A tryptophan sat on a strand of our target, the N-terminal domain-containing PadR transcription regulator from bacteria, with an aspartate two places away. That strand, along with nearby helices and loops, made up the site for a nanobody.

Here was the target: MTQSISDLEVLALAALLRLGEDAYGIAIRDDIAARTGRDVSIGSLYKALQRLEDRGLVDAWIGEPTSVRGGRAKKHFRVLPAGKEALEASLRSLQNMVDGLGLDWKAS

And here was the starting nanobody: EVQLLESGGGEVQPGGSLRLSCAASGFTVSSYAMHWYRQAPGKQREWVSTIDTYGETRYAESVKGRFTISRDNAKNTLYLQMSSLRAEDTAVYYCARRDKRPPGTYVWGQGTLVTVKP

A model of the two together, with the target as the first chain:
């Protein structure tokens, strides 16, 4: 049985697909906030991203330092094929559950 | 030192079955998400299946219900059980692990050819 991914994991995958291969934690958080109004802590986001990596749904690496003043290179993420499938499966499951209910949510 | 070696490919009739194996050395398969990919002649490599560190599995839509990924941690070996094979499944099959150091890099095996004859 394929398990569902969490709400935050869905949002993180979608943000990554939008942002591309140069996506890093702050950019992902900002995309989620801009698109949904949800203000996710960076710690919670990194936990979600780590779980996605453990599941083979995203890839992570340390990017080249762009400007070094006591700071560290940023951790970057990208969606793997299994991650795209997981996002699509989650959306399909939601669509199947709401289908035929006559909901009107696009007006908001 | 990390190496992956696929085996079990061959020729099979439509509707037939094969089990592919991927022997891993230099790392423990259960510590990484492990993947199967395939590449048909003249096509780009495509994702087939993934088993994650928790043992949970995912499949490309084209193989769902016909292929099963699994691993044997004692033998440090990844498997792909293929059934109901079709001509479109003809490809070289690769097992793969992410290489965390270089961006966008996988460790690949050399591949094993599966041919489904008409």
């Amino acid at each position: 049985m394929t398990q569902s991914i969490s709400d935050l994991e869905v949002l993180a995958l979608a943000a990554l697909l939008r942002l591309g291969e140069d996506a890093y934690g702050i950019a992902i958080r900002d995309d989620i906030a801009a698109r949904t109004g949800r203000d996710v802590s960076i710690g919670s986001l990194y936990k979600a991203l780590q779980r996605l990596e453990d599941r083979g749904l995203v890839d992570a690496w340390i990017g080249e330092p762009t400007s070094v003043r006591g700071g560290r290179a940023k951790k970057h993420f990208r969606v793997l094929p299994a991650g795209k499938e997981a996002l699509e499966a989650s959306l399909r499951s939601l669509q199947n559950m709401v289908d035929g209910l006559g909901l009107d949510w696009k007006a908001s | 030192e990390v190496q992956l070696l696929e085996s079990g490919g061959g020729e099979v009739q439509p509707g037939g079955s094969l089990r592919l194996s991927c022997a891993a050395s230099g790392f423990t398969v259960s510590s990484y998400a492990m993947h199967w990919y395939r590449q048909a002649p003249g096509k780009q490599r495509e994702w087939v299946s993934t088993i994650d560190t928790y043992g949970e599995t995912r499949y490309a839509e084209s193989v769902k219900g016909r292929f099963t990924i699994s691993r044997d941690n004692a033998k440090n070996t990844l498997y792909l059980q293929m059934s109901s094979l079709r001509a479109e499944d003809t490809a070289v099959y690769y097992c793969a692990r992410r290489d965390k150091r270089p961006p966008g890099t996988y460790v690949w095996g050399q591949g094993t050819l599966v041919t489904v004859k008409p």

Every structure was computed, and every change in binding was predicted rather than measured. Numbering ran sequentially along each chain, with no antibody scheme.

At the start, the binder's CDR3 laid P103 against that tryptophan, W61, and paired R98 with the aspartate, D59. CDR2 faced target R55 and the target's N-terminus, while framework W47 rested on target P81, A82 and E85. Each candidate was made from, and compared with, the best design so far, called the parent.

With D52L+G104S, the complex was likely far looser than with the parent. Binder D52, in CDR2, had lain against target R55, and G104, in CDR3, had grazed target D59 and R78. The candidate could not be placed reliably. Losing a negative charge beside an arginine may have hurt, but the two swaps could not be separated.

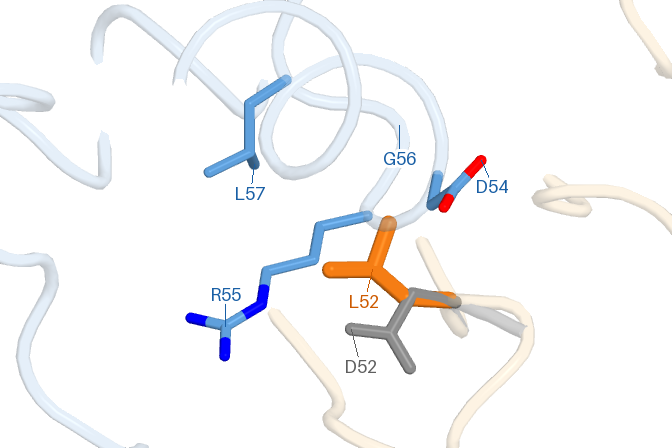
D52L, laid onto the parent's pose, with the old side chain gray, the new one orange, and target D54, R55, G56 and L57 blue. The close-ups each come from a single predicted structure, whose polar contacts are dashed; the discussion ignores those that don't recur across predictions.

Next came D52P+R98P, and modelled binding dropped steeply. Gone were the aspartate beside target R55 and the arginine that bridged to target D59, and no dependable pose emerged. Proline carries no charge and constrains the backbone, so either swap could have been responsible.

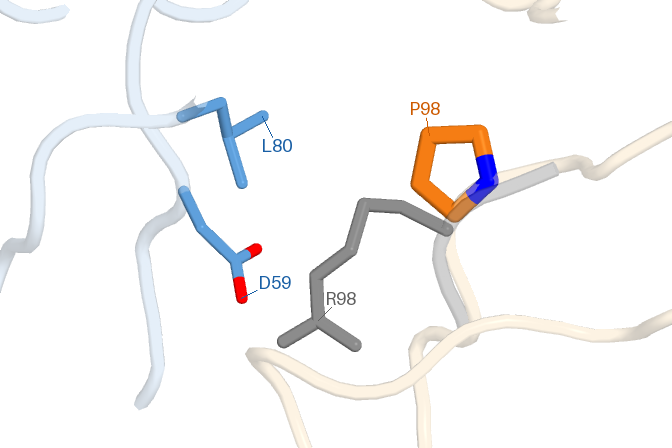
R98P, laid onto the parent's pose, near target D59 and L80.

P102G yielded a binder predicted to grip the target more firmly, and it became the parent. Neither proline nor glycine made steady contact from this CDR3 position, so the contacts did not explain the gain. Perhaps a freer backbone let the neighbouring residues settle more comfortably.

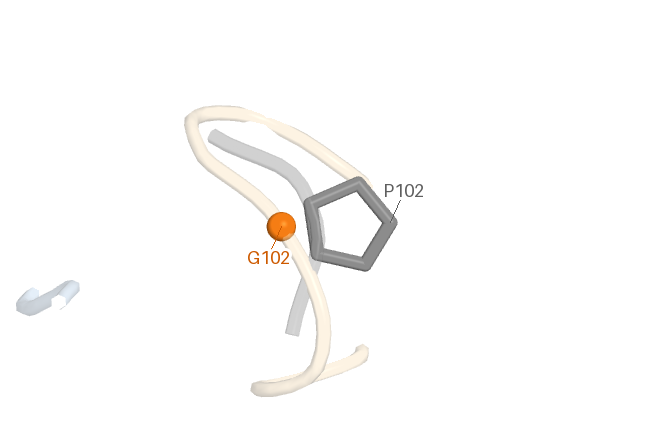
P102G, with no target residue close enough to be drawn.

The complex bearing Y59R+Y106P was likely much looser. Binder Y59 had only brushed target E85, and Y106 had only brushed target L80, yet the candidate found no convincing position. Such light contacts hardly explained the loss; a proline distorting CDR3 was one possibility.

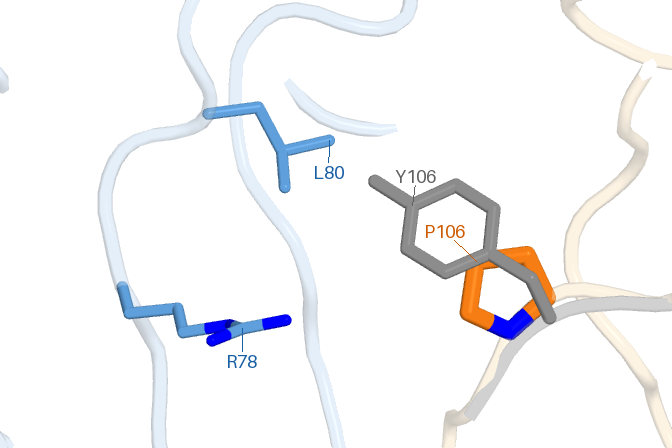
Y106P, overlaid on the parent's pose, near target R78 and L80.

With A33V+E56G, computed binding rose, and both swaps were carried forward. In CDR1, alanine had scarcely reached target D54, R55 and G56, whereas the larger valine nestled against target G56, where the lack of a side chain presumably left room. In CDR2, the glutamate had leaned on target T2 and Q3 and hydrogen-bonded to the Q3 backbone; the glycine merely grazed target M1. Elsewhere, binder Y106 gained a hydrogen bond to target D59. Neither swap could take the credit alone.

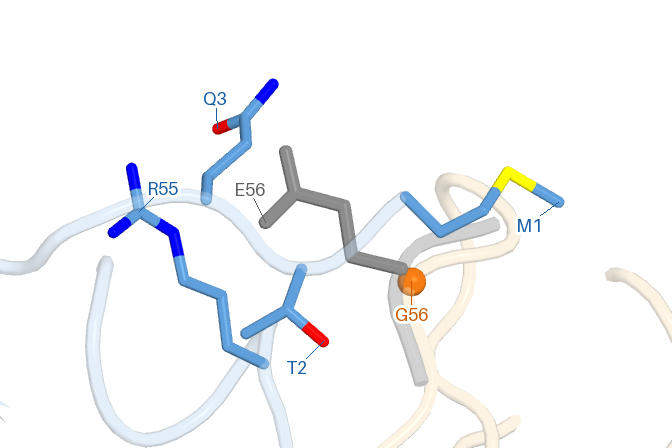
E56G, with target M1, T2, Q3 and R55.

R58N+K100R gave a binder expected to hold on far less firmly, and its placement was uncertain. Binder R58 had rested against target T2 and A86 and hydrogen-bonded to the backbone of target Q3, while K100 had no steady partner. Asparagine may have been too short for that span, though the second swap could also have mattered.

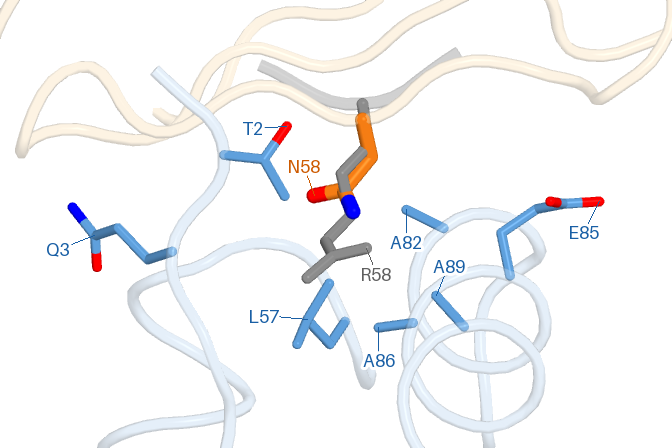
R58N, with target T2, Q3, E85 and A86 among the surrounding residues.

With R58L alone, the complex was likely far looser, and no trustworthy pose was found. Leucine offered a hydrophobic surface but had neither arginine's charge nor a side-chain donor for the backbone of target Q3. That suggested this position needed more than packing.

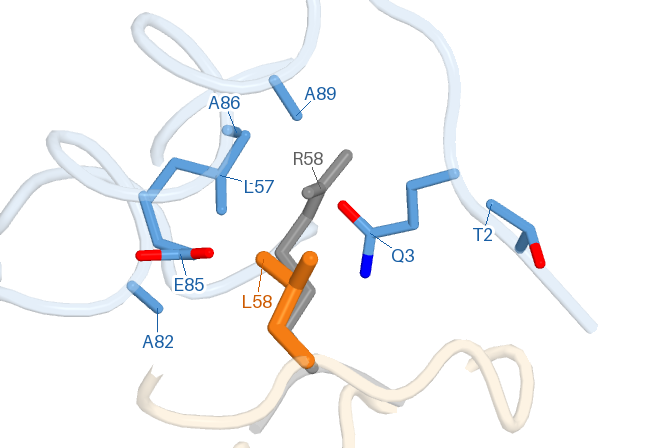
R58L, with target T2, Q3, L57, A82, E85, A86 and A89.

V33N+Y106V followed, and predicted binding fell sharply. One swap put a polar amide where valine had met target G56. The other removed the ring and hydroxyl that had engaged target D59. With the candidate's position unresolved, either loss remained a plausible cause.

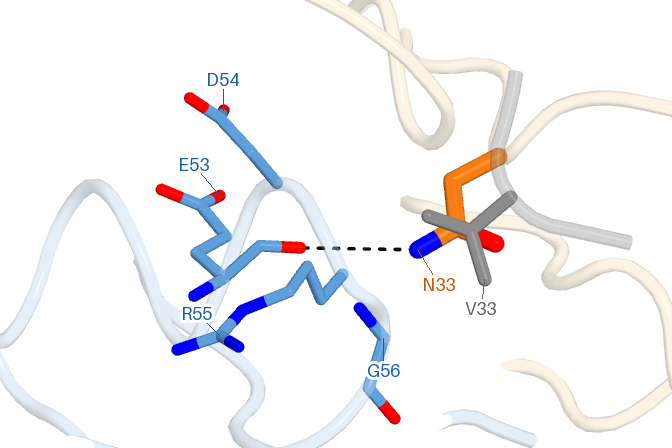
V33N, facing target E53, D54, R55 and G56.

D52Y produced a binder with a much weaker modelled grip and no settled pose. Here the aspartate against target R55 was changed by itself. A large neutral ring may have crowded that spot, besides giving up the attraction between opposite charges.

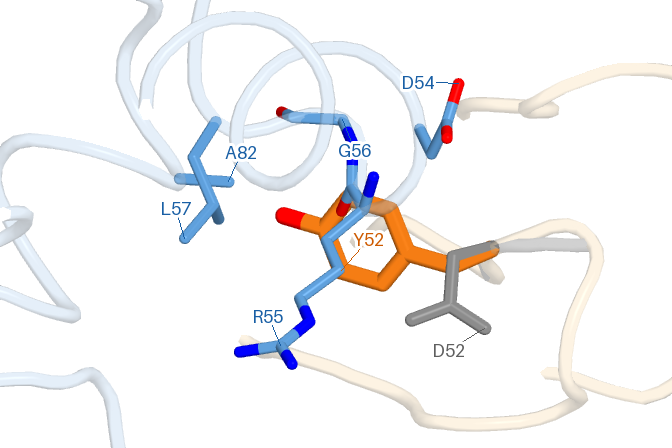
D52Y, laid onto the parent's pose, near target D54, R55, G56, L57 and A82.

The complex bearing Y54N was likely no different, so the parent stayed. In that parent, the CDR2 tyrosine only skimmed target D54 and R55, and the asparagine made no lasting contact. The ring apparently contributed little.

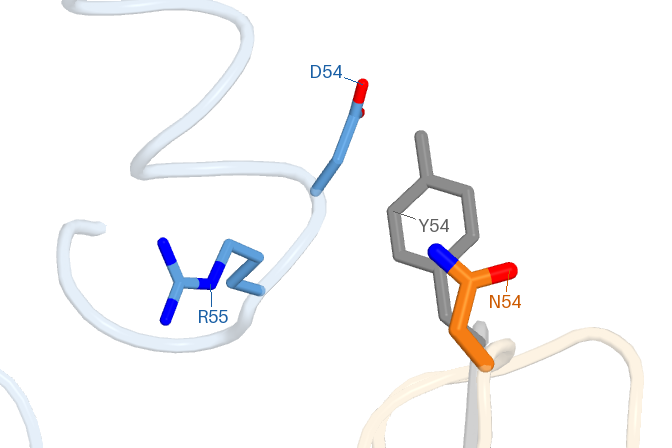
Y54N, beside target D54 and R55.

With Y106L, binding dropped heavily in the model. The tyrosine had pressed against target D59 and hydrogen-bonded to it, while leucine kept no steady contact. Binder R98 gained a salt bridge with target E53, and the backbone of binder G104 bonded to D59, but these evidently did not compensate. A hydroxyl at the end of a ring seemed to suit that carboxylate much better than a purely hydrophobic side chain.

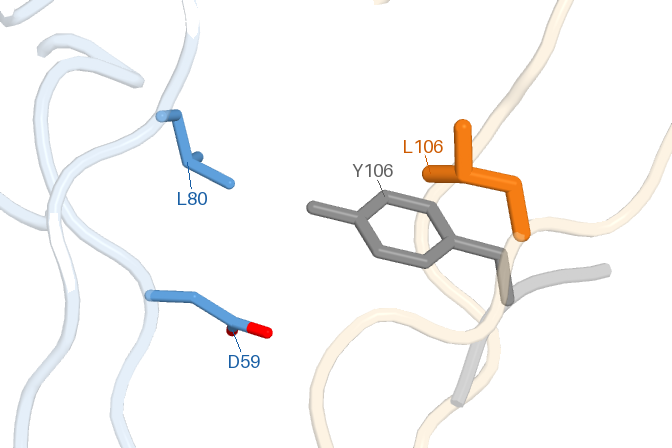
Y106L, with target D59 and L80.

K100Y yielded a binder predicted to grip far less firmly. The CDR3 lysine had no stable contact in the parent, and the tyrosine just reached target E53, so the contacts offered little explanation. A positive charge near that glutamate may have helped even without a fixed pairing.

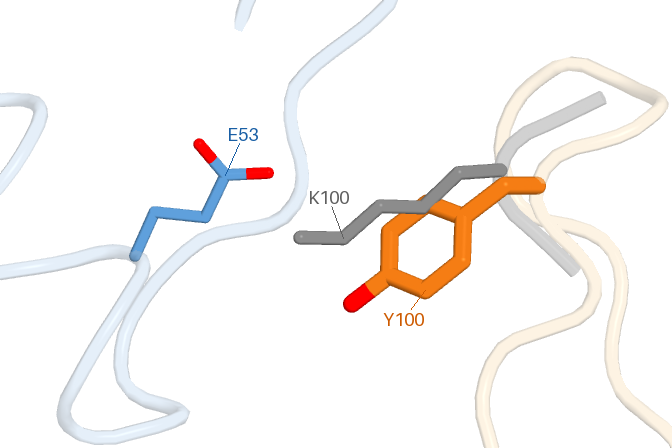
K100Y, near target E53.

The complex with R58Y was likely far looser. Tyrosine still lay against target T2 and A86, added L57 and A82, and hydrogen-bonded to target R55. But arginine's bond to the backbone of target Q3 was gone, along with its charge. Taken with the leucine result, this suggested that extra packing could not replace arginine's long reach and charged, hydrogen-bonding tip.

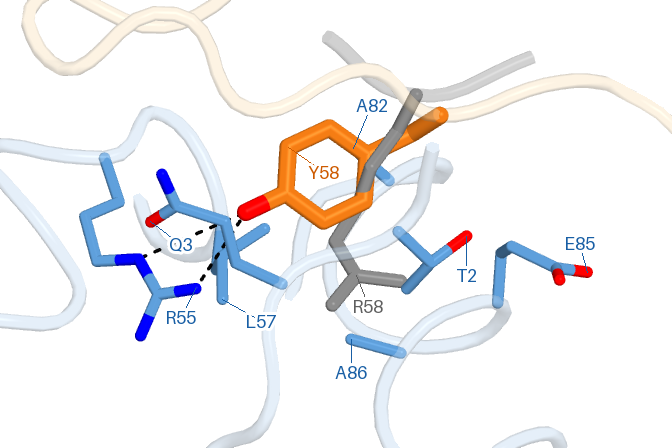
R58Y, among target T2, Q3, R55, L57, A82, E85 and A86.

Then came R98W, and computed binding dropped. The arginine had formed a salt bridge with target D59 and a hydrogen bond to the backbone of target A60. Tryptophan covered target E53, D59 and A60 and hydrogen-bonded to D59, while binder Y106 lost its own bond to that aspartate. The indole seemed only a partial substitute for the charge pair.

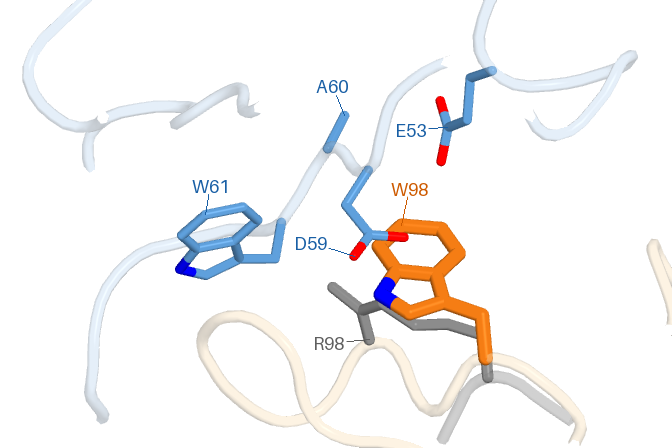
R98W, with target E53, D59, A60 and W61.

D52E left a binder expected to hold the target much less firmly, with no reliable placement. Glutamate kept the charge that had faced target R55 and added just one methylene group. Charge alone was therefore apparently insufficient. Since tyrosine had also fared badly here, aspartate's compact shape probably mattered.

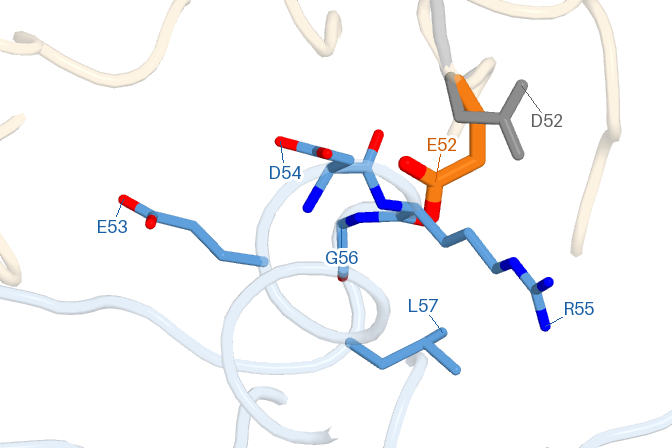
D52E, overlaid on the parent's pose, near target E53 through L57.

With G55F+T57N, the complex was likely much looser, and its arrangement was unclear. Binder G55 had lightly touched target M1, and the backbone of T57 had hydrogen-bonded to target T2. A backbone bond can survive a change of side chain, so one reading was that the swaps had reshaped or crowded CDR2.

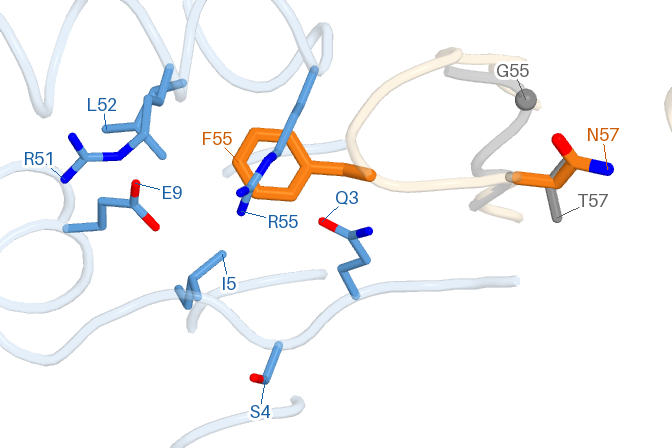
G55F+T57N, laid onto the parent's pose, near target Q3, S4, I5, E9, R51, L52 and R55.

With G104Y, predicted binding rose, and the swap was kept. Glycine had made only glancing contact with target W61 and R78. Tyrosine settled against target D22, D59, A60, W61 and R78, hydrogen-bonding to D22 through its side chain and to R78 through its backbone. Binder R98 lost its packing against D59 but retained the salt bridge. The ring probably filled an open space along the strands while its hydroxyl found a polar partner.

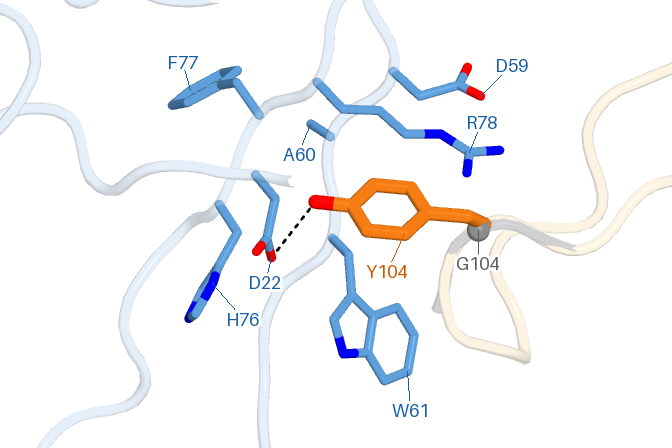
G104Y, with target D22, D59, A60, W61, H76, F77 and R78.

That candidate was the best of the series. It carried A33V+E56G+P102G+G104Y, had a confidently modelled interface, and was predicted to bind far better than the start.

Its sequence was: EVQLLESGGGEVQPGGSLRLSCAASGFTVSSYVMHWYRQAPGKQREWVSTIDTYGGTRYAESVKGRFTISRDNAKNTLYLQMSSLRAEDTAVYYCARRDKRGPYTYVWGQGTLVTVKP

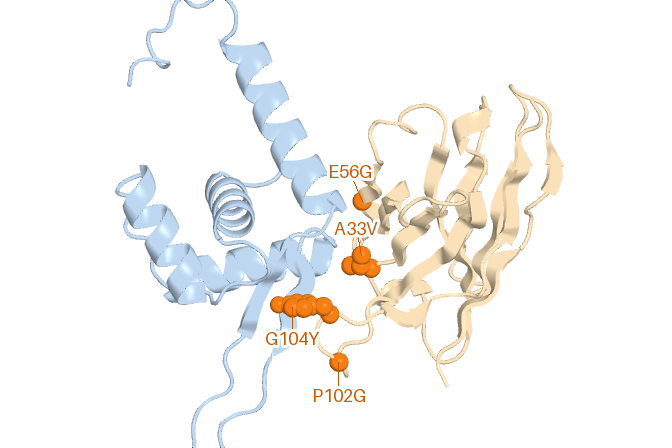
The whole final complex, with the target pale blue, the binder pale orange, and the side chains that differ from the start as orange spheres.

So what did this target want from a binder? Along its strands, the predictions favored a CDR3 that combined rings with polar groups: tyrosine at 104 reaching target D22 and lying against W61, and arginine at 98 and tyrosine at 106 both engaging target D59. They also favored lysine at 100, which paired with target E53 in the final model. In CDR2, they favored a short aspartate at 52 against target R55, and an arginine at 58 that, in the final complex, linked the backbone of target Q3 with E85. Binder W47 and P103 supplied further packing but were never varied.

Glycine at binder position 102 was preferred without steady contact, valine at 33 and glycine at 56 were supported only as a pair, and position 54 tolerated asparagine. The predictions argued against a larger side chain at 52, leucine at 106, and trading the positive charges at 58, 98 or 100 for neutral bulk, even where that bulk touched more of the target.